# Nanobody designs against a YggL family protein

The target is a YggL family protein from Uliginosibacterium sp.

Target sequence: METTKVSRNRVRRLNTRQRKKLYLGEFQELLFELRVEFRTPLEAGAYYQVWDPLILFIEARGLAVAGLGGRFPLAATDGLIFAANRGSPTDADRAAVLAWLEARPEVLSVAAGEFTDAWHGEGGL

Starting nanobody, numbered sequentially along the chain: QVQLVESGGGLVQAGGSLRLSCAASGFTSGIFKMAWYRQAPGKEREWVAAIKILNGRTKYADSVKGRFTISRDNAKNTVYLQMNSLKPEDTAVYYCYVRDGGSYWGQGTQVTVSA

The two are predicted to dock like this:
């Protein structure tokens, strides 16, 4: 079975234009998954009071978010954090998002996943 | 309720064109990426094309680059796959894929390219 990843040896042979078009090497784009659990299930109004400031915080770091919704009342949710334009979140970005969410009185727990490829990994292919 | 509605498949002669559509609804927040995959009989499902919804950036499998174009209509939460210069090797069931924090698959639409 063909893996969805391009081998490191092939990546080394590609020129800069090829790597950019394929989102490989220095142009690789990463994301991390985020899971949030709330102390009590949130209705839509209470959820958006957490969500709206979170979005402002994320966007201020040059990042974007997908997911983090679901069926109300919402006890837990999942999402993705990624760079708004070309690029990837950093370790500092992931730590900052976790700390921000851990500081919310509504949040019971938050966990971030490892960085994964936005294009070539299992979520990408 | 999350729903993916695929359309546009069919039978076409080699060299012809088809346009697939995938309308996504029921997502409570932003979509990260929409993509097309395909699966020919007896083969593994393979990725064809993808588009990141926020910035419109695209990526294509080598086998379709230059012939297929993925595009989006943000107002309708819909992506399209314009398939030109079709070959018998493009015959497959084509699946829409959406990622938002979870992963969602459509039921597929058949594309058959006759020699």
């Amino acid at each position: 079975m063909e893996t969805t990843k391009v081998s490191r040896n092939r990546v080394r042979r590609l020129n800069t234009r090829q790597r950019k078009k394929l989102y490989l090497g220095e142009f690789q784009e990463l994301l991390f998954e985020l899971r949030v659990e709330f102390r009590t299930p949130l209705e839509a109004g209470a959820y958006y009071q957490v969500w709206d400031p979170l979005i402002l915080f994320i966007e201020a770091r040059g990042l974007a978010v997908a997911g983090l919704g679901g069926r109300f009342p919402l006890a837990a949710t999942d999402g993705l954090i990624f760079a708004a334009n070309r690029g990837s979140p950093t370790d500092a970005d992931r730590a900052a998002v976790l700390a921000w969410l851990e500081a919310r009185p509504e949040v019971l727990s938050v966990a971030a996943g490892e960085f994964t490829d936005a294009w070539h990994g299992e979520g990408g292919l | 309720q999350v729903q993916l509605v695929e359309s546009g498949g069919g039978l076409v002669q080699a060299g012809g064109s088809l346009r697939l559509s995938c309308a996504a609804s029921g997502f409570t927040s932003g979509i990260f990426k929409m993509a097309w995959y395909r699966q020919a009989p007896g083969k593994e499902r393979e990725w064809v094309a993808a588009i990141k919804i926020l910035n419109g950036r695209t990526k294509y499998a080598d086998s379709v680059k230059g012939r297929f174009t993925i595009s989006r209509d943000n107002a309708k939460n819909t992506v399209y796959l314009q398939m030109n210069s079709l070959k018998p090797e493009d015959t497959a069931v084509y699946y829409c894929y959406v990622r938002d924090g979870g992963s969602y698959w459509g039921q597929g639409t058949q594309v058959t390219v006759s020699a």

All structures and outcomes here come from computed predictions of the interface, and no affinity has been measured.

## Design 1: S29->R, Y97->K and G101->S

With S29->R, Y97->K and G101->S, predicted affinity increases over the starting nanobody. In CDR1, S29 lies against the target's W51 and hydrogen-bonds to the backbone of G67. Arginine instead stretches along the target's G67 to G70 loop and forms a salt bridge with D78. In CDR3, S101 rests against the target's D78, G79 and L80, which glycine only grazes.

Those gains plausibly outweigh the lost hydrogen bonds from the binder's Y97 and T28 to the target backbone at G123 and G70, though no single change can take the credit. This design becomes the template, the best so far, on which new changes are made and judged.

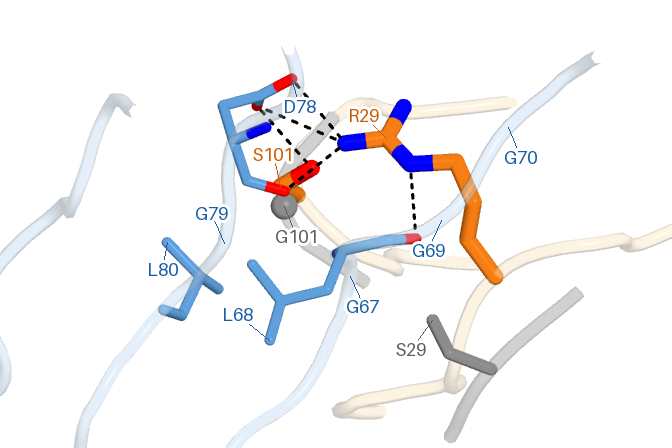
S29->R and G101->S beside the target's G67 to G70 and D78 to L80, with old side chains gray, new ones orange and target residues blue. Here and below, any dashes link polar atoms that lie close in one sampled model; the discussion ignores those that don't recur across predictions.

## Design 2: K52->L

K52->L leaves predicted affinity about where it was, and the template stays. This CDR2 lysine pairs with the target's E29 and leans on W119. Leucine keeps only the tryptophan contact, and the binder's T58 loses a backbone hydrogen bond to the target's Y23. The salt bridge seems dispensable when a nonpolar side chain still covers W119.

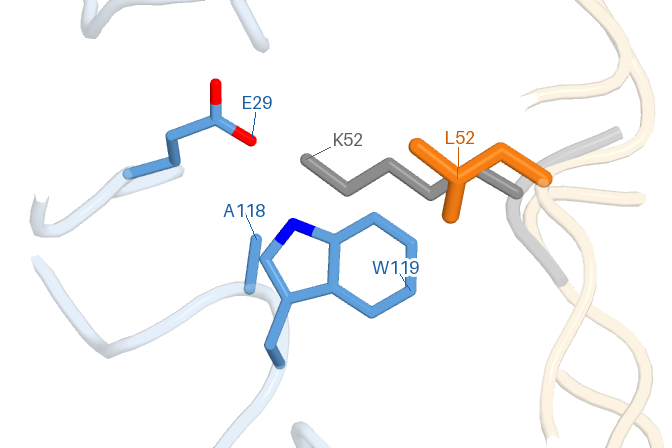
K52->L with the target's E29, A118 and W119.

## Design 3: R57->F and S101->G

Together, R57->F and S101->G are strongly disfavored by the calculation. In the template, CDR2's R57 lies against the target's W119 and R86, while S101 meets D78 to L80. The variant has no reliable docked structure, so its contacts cannot explain the drop. The starting nanobody docks with G101, which casts some suspicion on the phenylalanine.

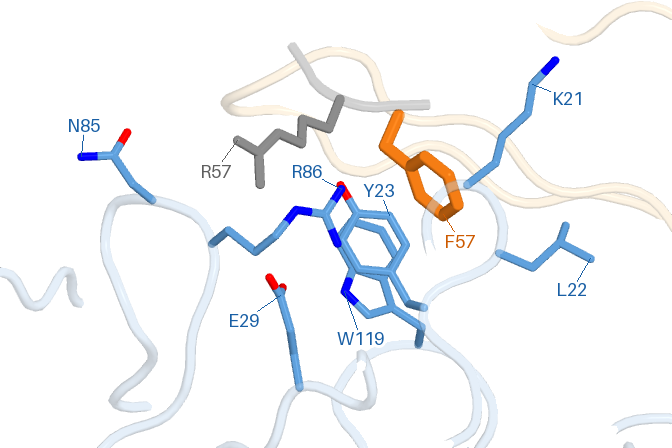
R57->F near the target's Y23, E29, R86 and W119.

## Design 4: R29->N and K59->G

The modelled interaction gets weaker with R29->N and K59->G. Asparagine hydrogen-bonds to the target backbone at G67 and L68 but gives up the salt bridge with D78. In CDR2, glycine removes a long side chain that lies among the target's L22, Y23, W119 and H120. Either loss could matter, and the binder's new contacts with A118 and W119 apparently do not compensate.

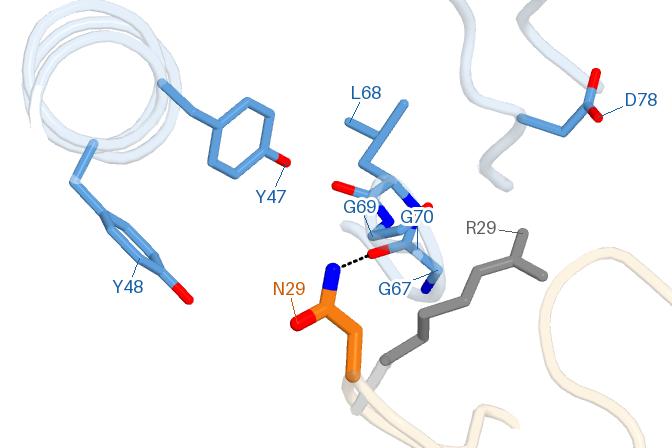
R29->N beside the target's G67 to G70 and D78.

## Design 5: T28->S and K52->P

The design carrying T28->S and K52->P is expected to be a much weaker binder, and cannot be placed on the target with confidence. T28 in CDR1 only brushes the target's L68 and G70, whereas K52 engages E29 and W119. Since leucine is tolerated at 52, the lost charge is an unlikely cause. Proline may distort CDR2, although the two changes are not separated.

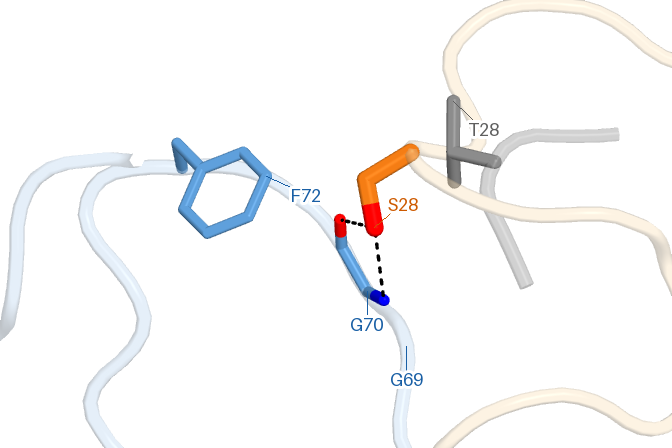
T28->S near the target's G69, G70 and F72.

## Design 6: G30->S, L54->R and R99->K

Combining G30->S, L54->R and R99->K is predicted to diminish binding. S30 keeps CDR1's backbone hydrogen bond to the target's G67 and adds side-chain bonding there. K99 in CDR3 touches the target's L80, as arginine does. In CDR2, position 54 leaves the target's A84 for A64 and a salt bridge with E59. The binder's D62 also pairs with the target's R10, while T58 loses its bond to Y23. These contacts offer no clear explanation for the decline.

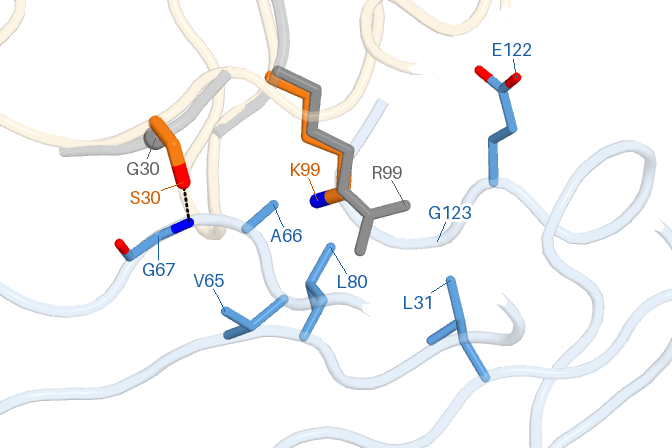
R99->K and G30->S with the target's L31, V65 to G67 and L80.

## Design 7: R29->S, G30->S and L54->F

Predicted affinity decreases sharply with R29->S, G30->S and L54->F. Serine at 29 touches only the target's G67, giving up the rest of that loop and D78. S30 again bonds to G67, and F54 spreads from the target's A84 onto A64 and F82, while the binder's T58 again lets go of Y23. Losing arginine's reach is a plausible cause, but the other changes may contribute.

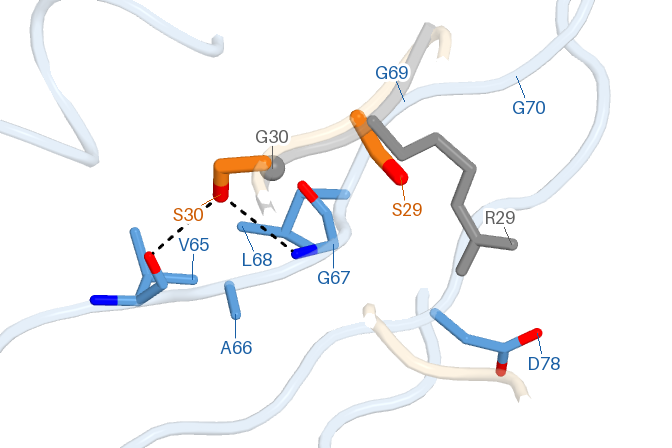
R29->S and G30->S beside the target's V65 to G70 and D78.

## Design 8: R29->Y

On its own, R29->Y is disfavored by the calculation. Tyrosine settles against the target's Y47, Y48, W51 and L68, abandoning G67, G69, G70 and the salt bridge with D78. An aromatic ring looks well suited to those neighbors, yet the result suggests that a long, flexible, charged side chain serves better. That also fits the designs with asparagine and serine here.

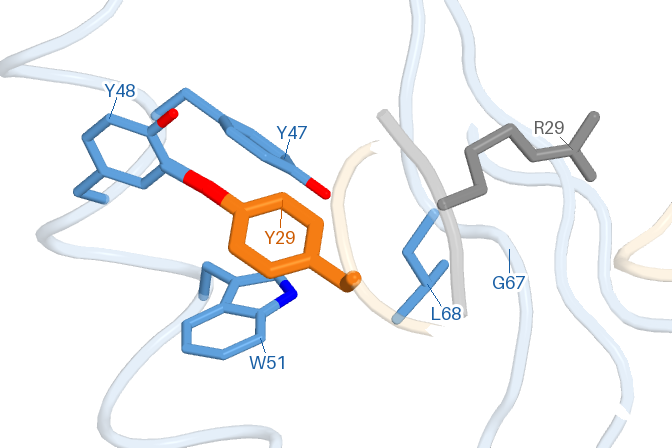
R29->Y with the target's Y47, Y48, W51, G67 and L68, the old binder laid onto the new pose.

## Design 9: T28->V

T28->V makes the modelled interaction weaker. Valine swaps threonine's hydroxyl for a methyl and rests against the target's G69, while the binder's R29 gains contact with W51. Added contact does not explain a loss, but a polar group may be more comfortable beside the exposed backbone of this glycine-rich target loop.

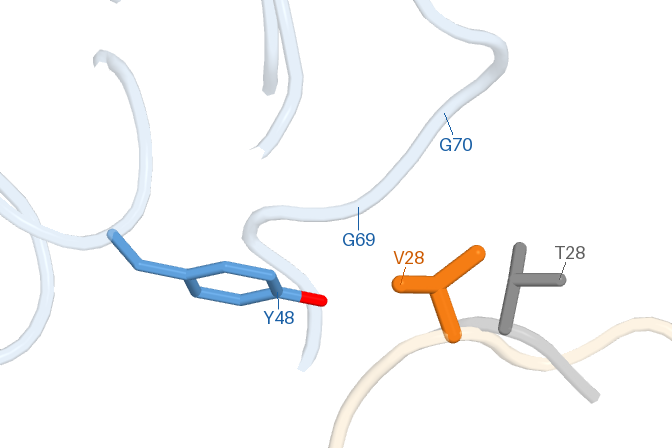
T28->V near the target's Y48, G69 and G70.

## Design 10: S101->R

With S101->R, predicted affinity falls steeply, and no dependable complex emerges. Serine sits directly against the target strand from D78 to L80. Arginine could in principle pair with D78, but it may be too bulky for such a close approach.

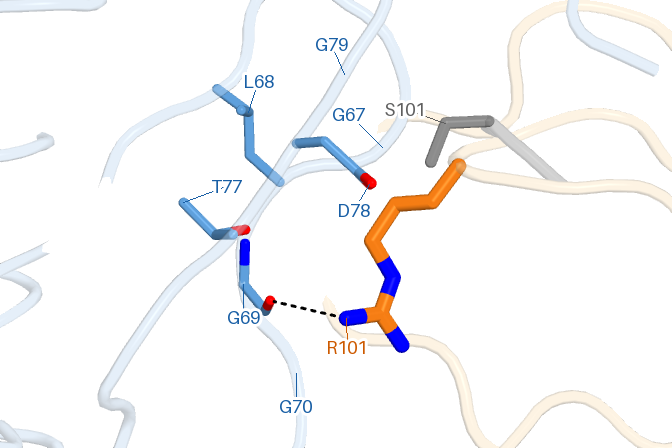
S101->R near the target's G67 to G70 and T77 to G79.

## Design 11: K33->W

K33->W is predicted to diminish binding greatly. This CDR1 lysine hydrogen-bonds to the target backbone at A118 and lies against L125. The variant's placement is too uncertain to read, but a rigid, bulky ring probably cannot stand in for a slender chain with a hydrogen-bond donor at its tip.

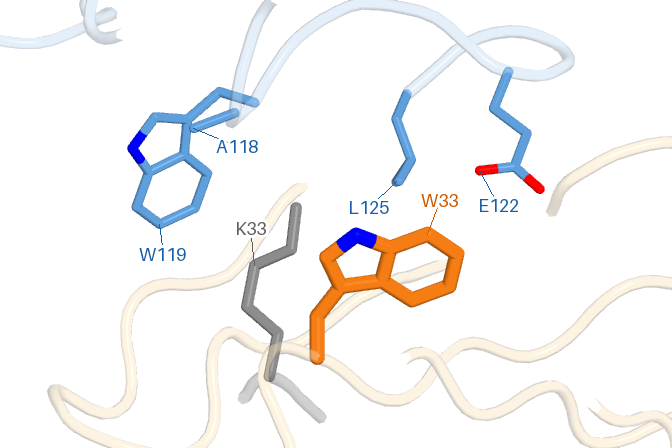
K33->W with the target's A118, W119, E122 and L125.

## Design 12: N55->D and S101->R

Pairing N55->D with S101->R gives a design expected to be a weaker binder. In CDR2, aspartate lacks the amide donor of N55 and loses its hydrogen bond to the target backbone at A84. This time R101 can be placed: it forms a salt bridge with the target's D78, but leaves L80 and approaches the positively charged R35. That repulsion may be part of arginine's problem. The binder also gains links to the target's N85 and R10, though why the drop is smaller than with S101->R alone is unclear.

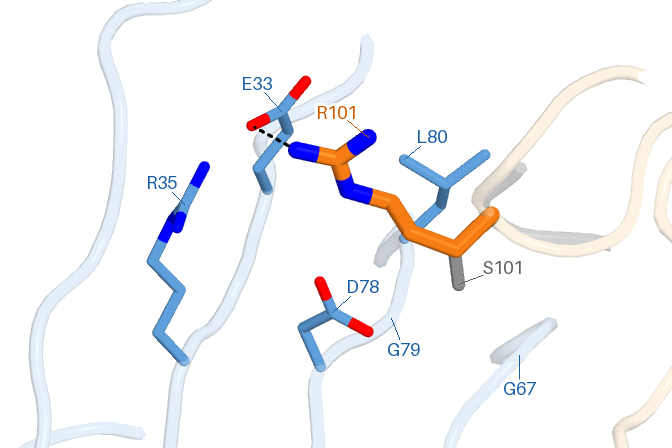
S101->R among the target's E33, R35 and D78 to L80.

## Design 13: T28->P, K33->L and K97->L

The calculation heavily disfavors T28->P, K33->L and K97->L together, and finds no trustworthy binding arrangement. Leucine cannot make K33's hydrogen bond to the target's A118, and both lysines lose their charge near the target's acidic C-terminal stretch around E122. Proline may also reshape CDR1. Any of these could be responsible.

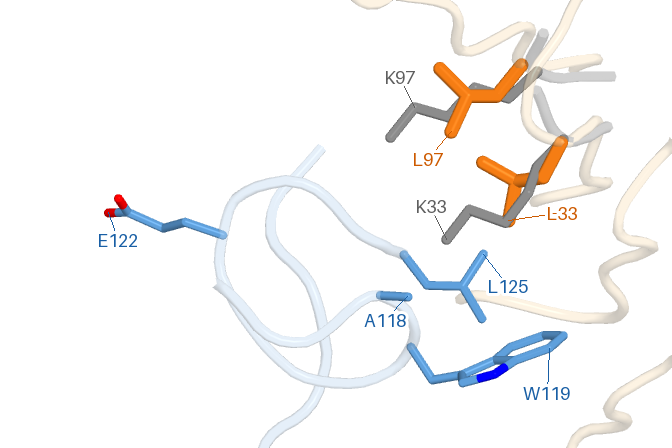
K33->L and K97->L near the target's A118, W119, E122 and L125.

## Design 14: R57->H

R57->H is predicted to boost binding. Arginine here touches the target's W119 but also puts its positive charge close to the target's R86. Histidine, smaller and mostly neutral, keeps the W119 contact without that repulsion. The phenylalanine in design 3 also removes the charge, so histidine's polarity may matter too. This design becomes the template.

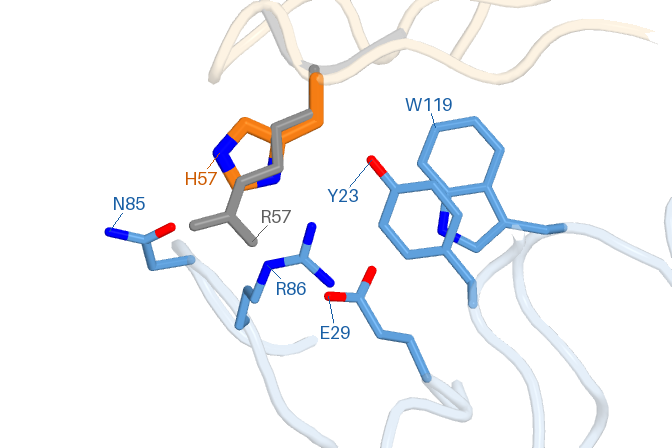
R57->H with the target's Y23, E29, N85, R86 and W119.

## Design 15: A50->E and H57->V

The modelled interaction gets far weaker with A50->E and H57->V, and the docking becomes unreliable. Both CDR2 positions face the target's W119, alanine lightly and histidine more fully. Glutamate may force a charge into a tight spot beside that ring, while valine lacks histidine's flat, polar surface. Their effects cannot be told apart.

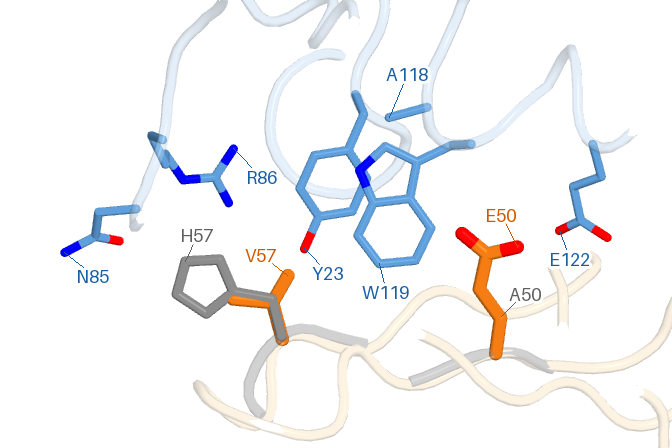
H57->V and A50->E near the target's Y23, R86, W119 and E122, the variant laid onto the earlier design's pose.

## Design 16: D100->Q

The calculation is essentially indifferent to D100->Q, so the template is unchanged. The CDR3 aspartate only skims the target's A66, G67 and L80. The longer, neutral glutamine lies more closely against A66 and G67, but the binder's R29 loses contact with the target's L68, which may cancel the gain.

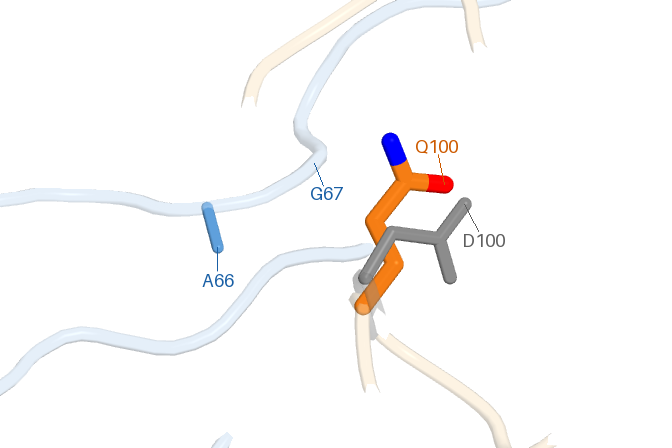
D100->Q beside the target's A66 and G67.

## Design 17: K97->N and D100->P

K97->N with D100->P causes a large decrease in predicted affinity, leaving no credible model of the complex. In the current template, K97 forms a salt bridge with the target's E122, which asparagine cannot keep. Glutamine is tolerated at 100, so aspartate itself seems unnecessary, but proline may bend CDR3 away from the target. Either change could be at fault.

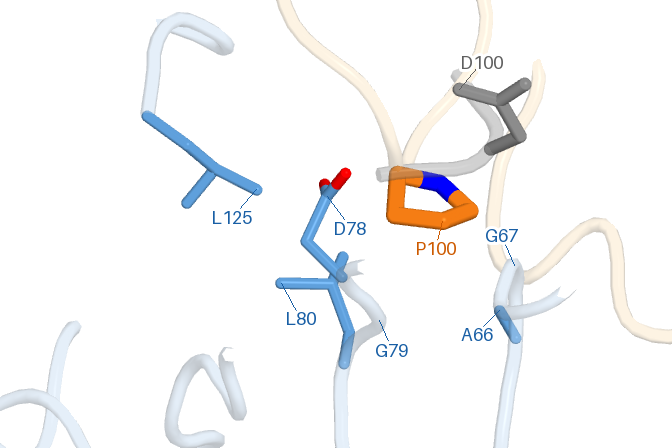
D100->P near the target's A66, G67 and D78 to L80.

## Design 18: K52->L and D100->Q

With K52->L and D100->Q together, the nanobody is expected to be a stronger binder. L52 trades the salt bridge with the target's E29 for nonpolar contact with A118 and W119, and Q100 again lies against A66 and G67. The binder's R29 leaves the target's L68, hydrogen-bonds to Y47 and Y48, and rests against W51. Hydrogen bonds from the binder's G30 and N55 to the target's G67 and A84 disappear.

Each change was neutral alone, although K52->L was tried before H57 was present. The benefit therefore seems to depend on the combination, perhaps through a small shift of the whole interface. This design becomes the template.

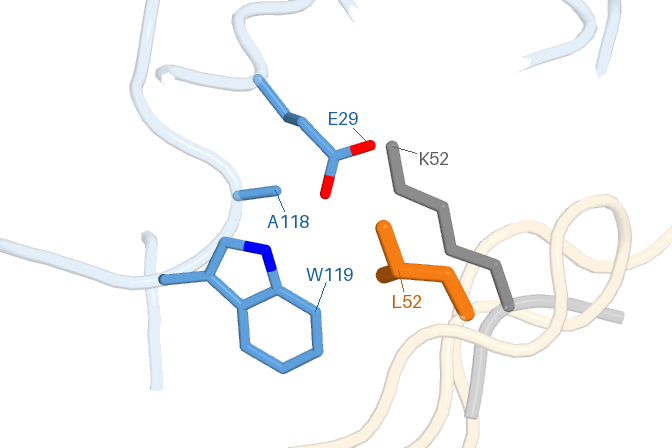
K52->L beside the target's E29, A118 and W119.

## Design 19: L52->Y and T58->N

L52->Y and T58->N are predicted to weaken binding severely, and the resulting position on the target is uncertain. Tyrosine may be too large for the space leucine fills beside the target's A118 and W119. T58 bonds to the target's Y23 through its backbone, which asparagine could also do unless it alters the shape of CDR2. Neither change is tested alone.

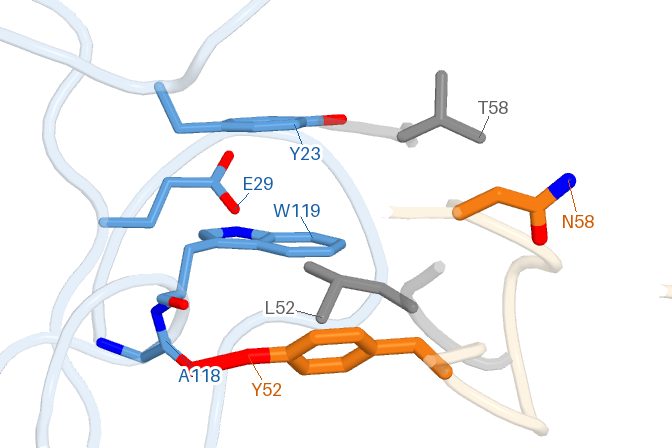
L52->Y and T58->N with the target's Y23, E29, A118 and W119.

## The final design

Design 18 is the best overall, carrying S29->R, K52->L, R57->H, Y97->K, D100->Q and G101->S. Its interface is modelled with confidence, and its predicted binding is far stronger than that of the starting nanobody.

Final sequence: QVQLVESGGGLVQAGGSLRLSCAASGFTRGIFKMAWYRQAPGKEREWVAAILILNGHTKYADSVKGRFTISRDNAKNTVYLQMNSLKPEDTAVYYCKVRQSGSYWGQGTQVTVSA

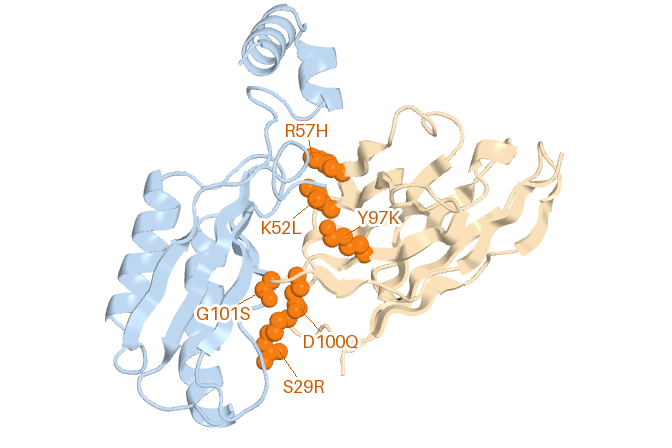
The whole final complex, with the target pale blue, the binder pale orange and side chains that differ from the start as orange spheres.

## What this target wants from a binder

In CDR1, the predictions favor arginine at 29. It can reach the target's D78 or, as in the final model, Y47, Y48 and W51, while staying against G67. They also favor threonine over valine at 28, and lysine at 33 to bond with the target backbone at A118 and G124. The binder's F32, never varied, covers a hydrophobic patch formed by the target's L31, L80, F82 and A118.

In CDR2, the favored arrangement puts leucine at 52 against the target's W119 and histidine at 57, where it meets Y23 and R86 and hydrogen-bonds to E29. The binder's L54 covers the target's F82 and A84, N55 bonds to E29 and N85, and K59 lies along Y23 and W119.

In CDR3, the predictions favor a small polar serine at 101, hydrogen-bonded to the target's D78, and glutamine at 100 when accompanied by L52. R99 pairs with the target's E33. Lysine stays at 97, though its contribution is never isolated.

The calculations argue against large side chains at 101, tryptophan at 33, tyrosine at 29, and a positive charge beside the target's R86. Every design containing a new proline also fares far worse, though always alongside other changes.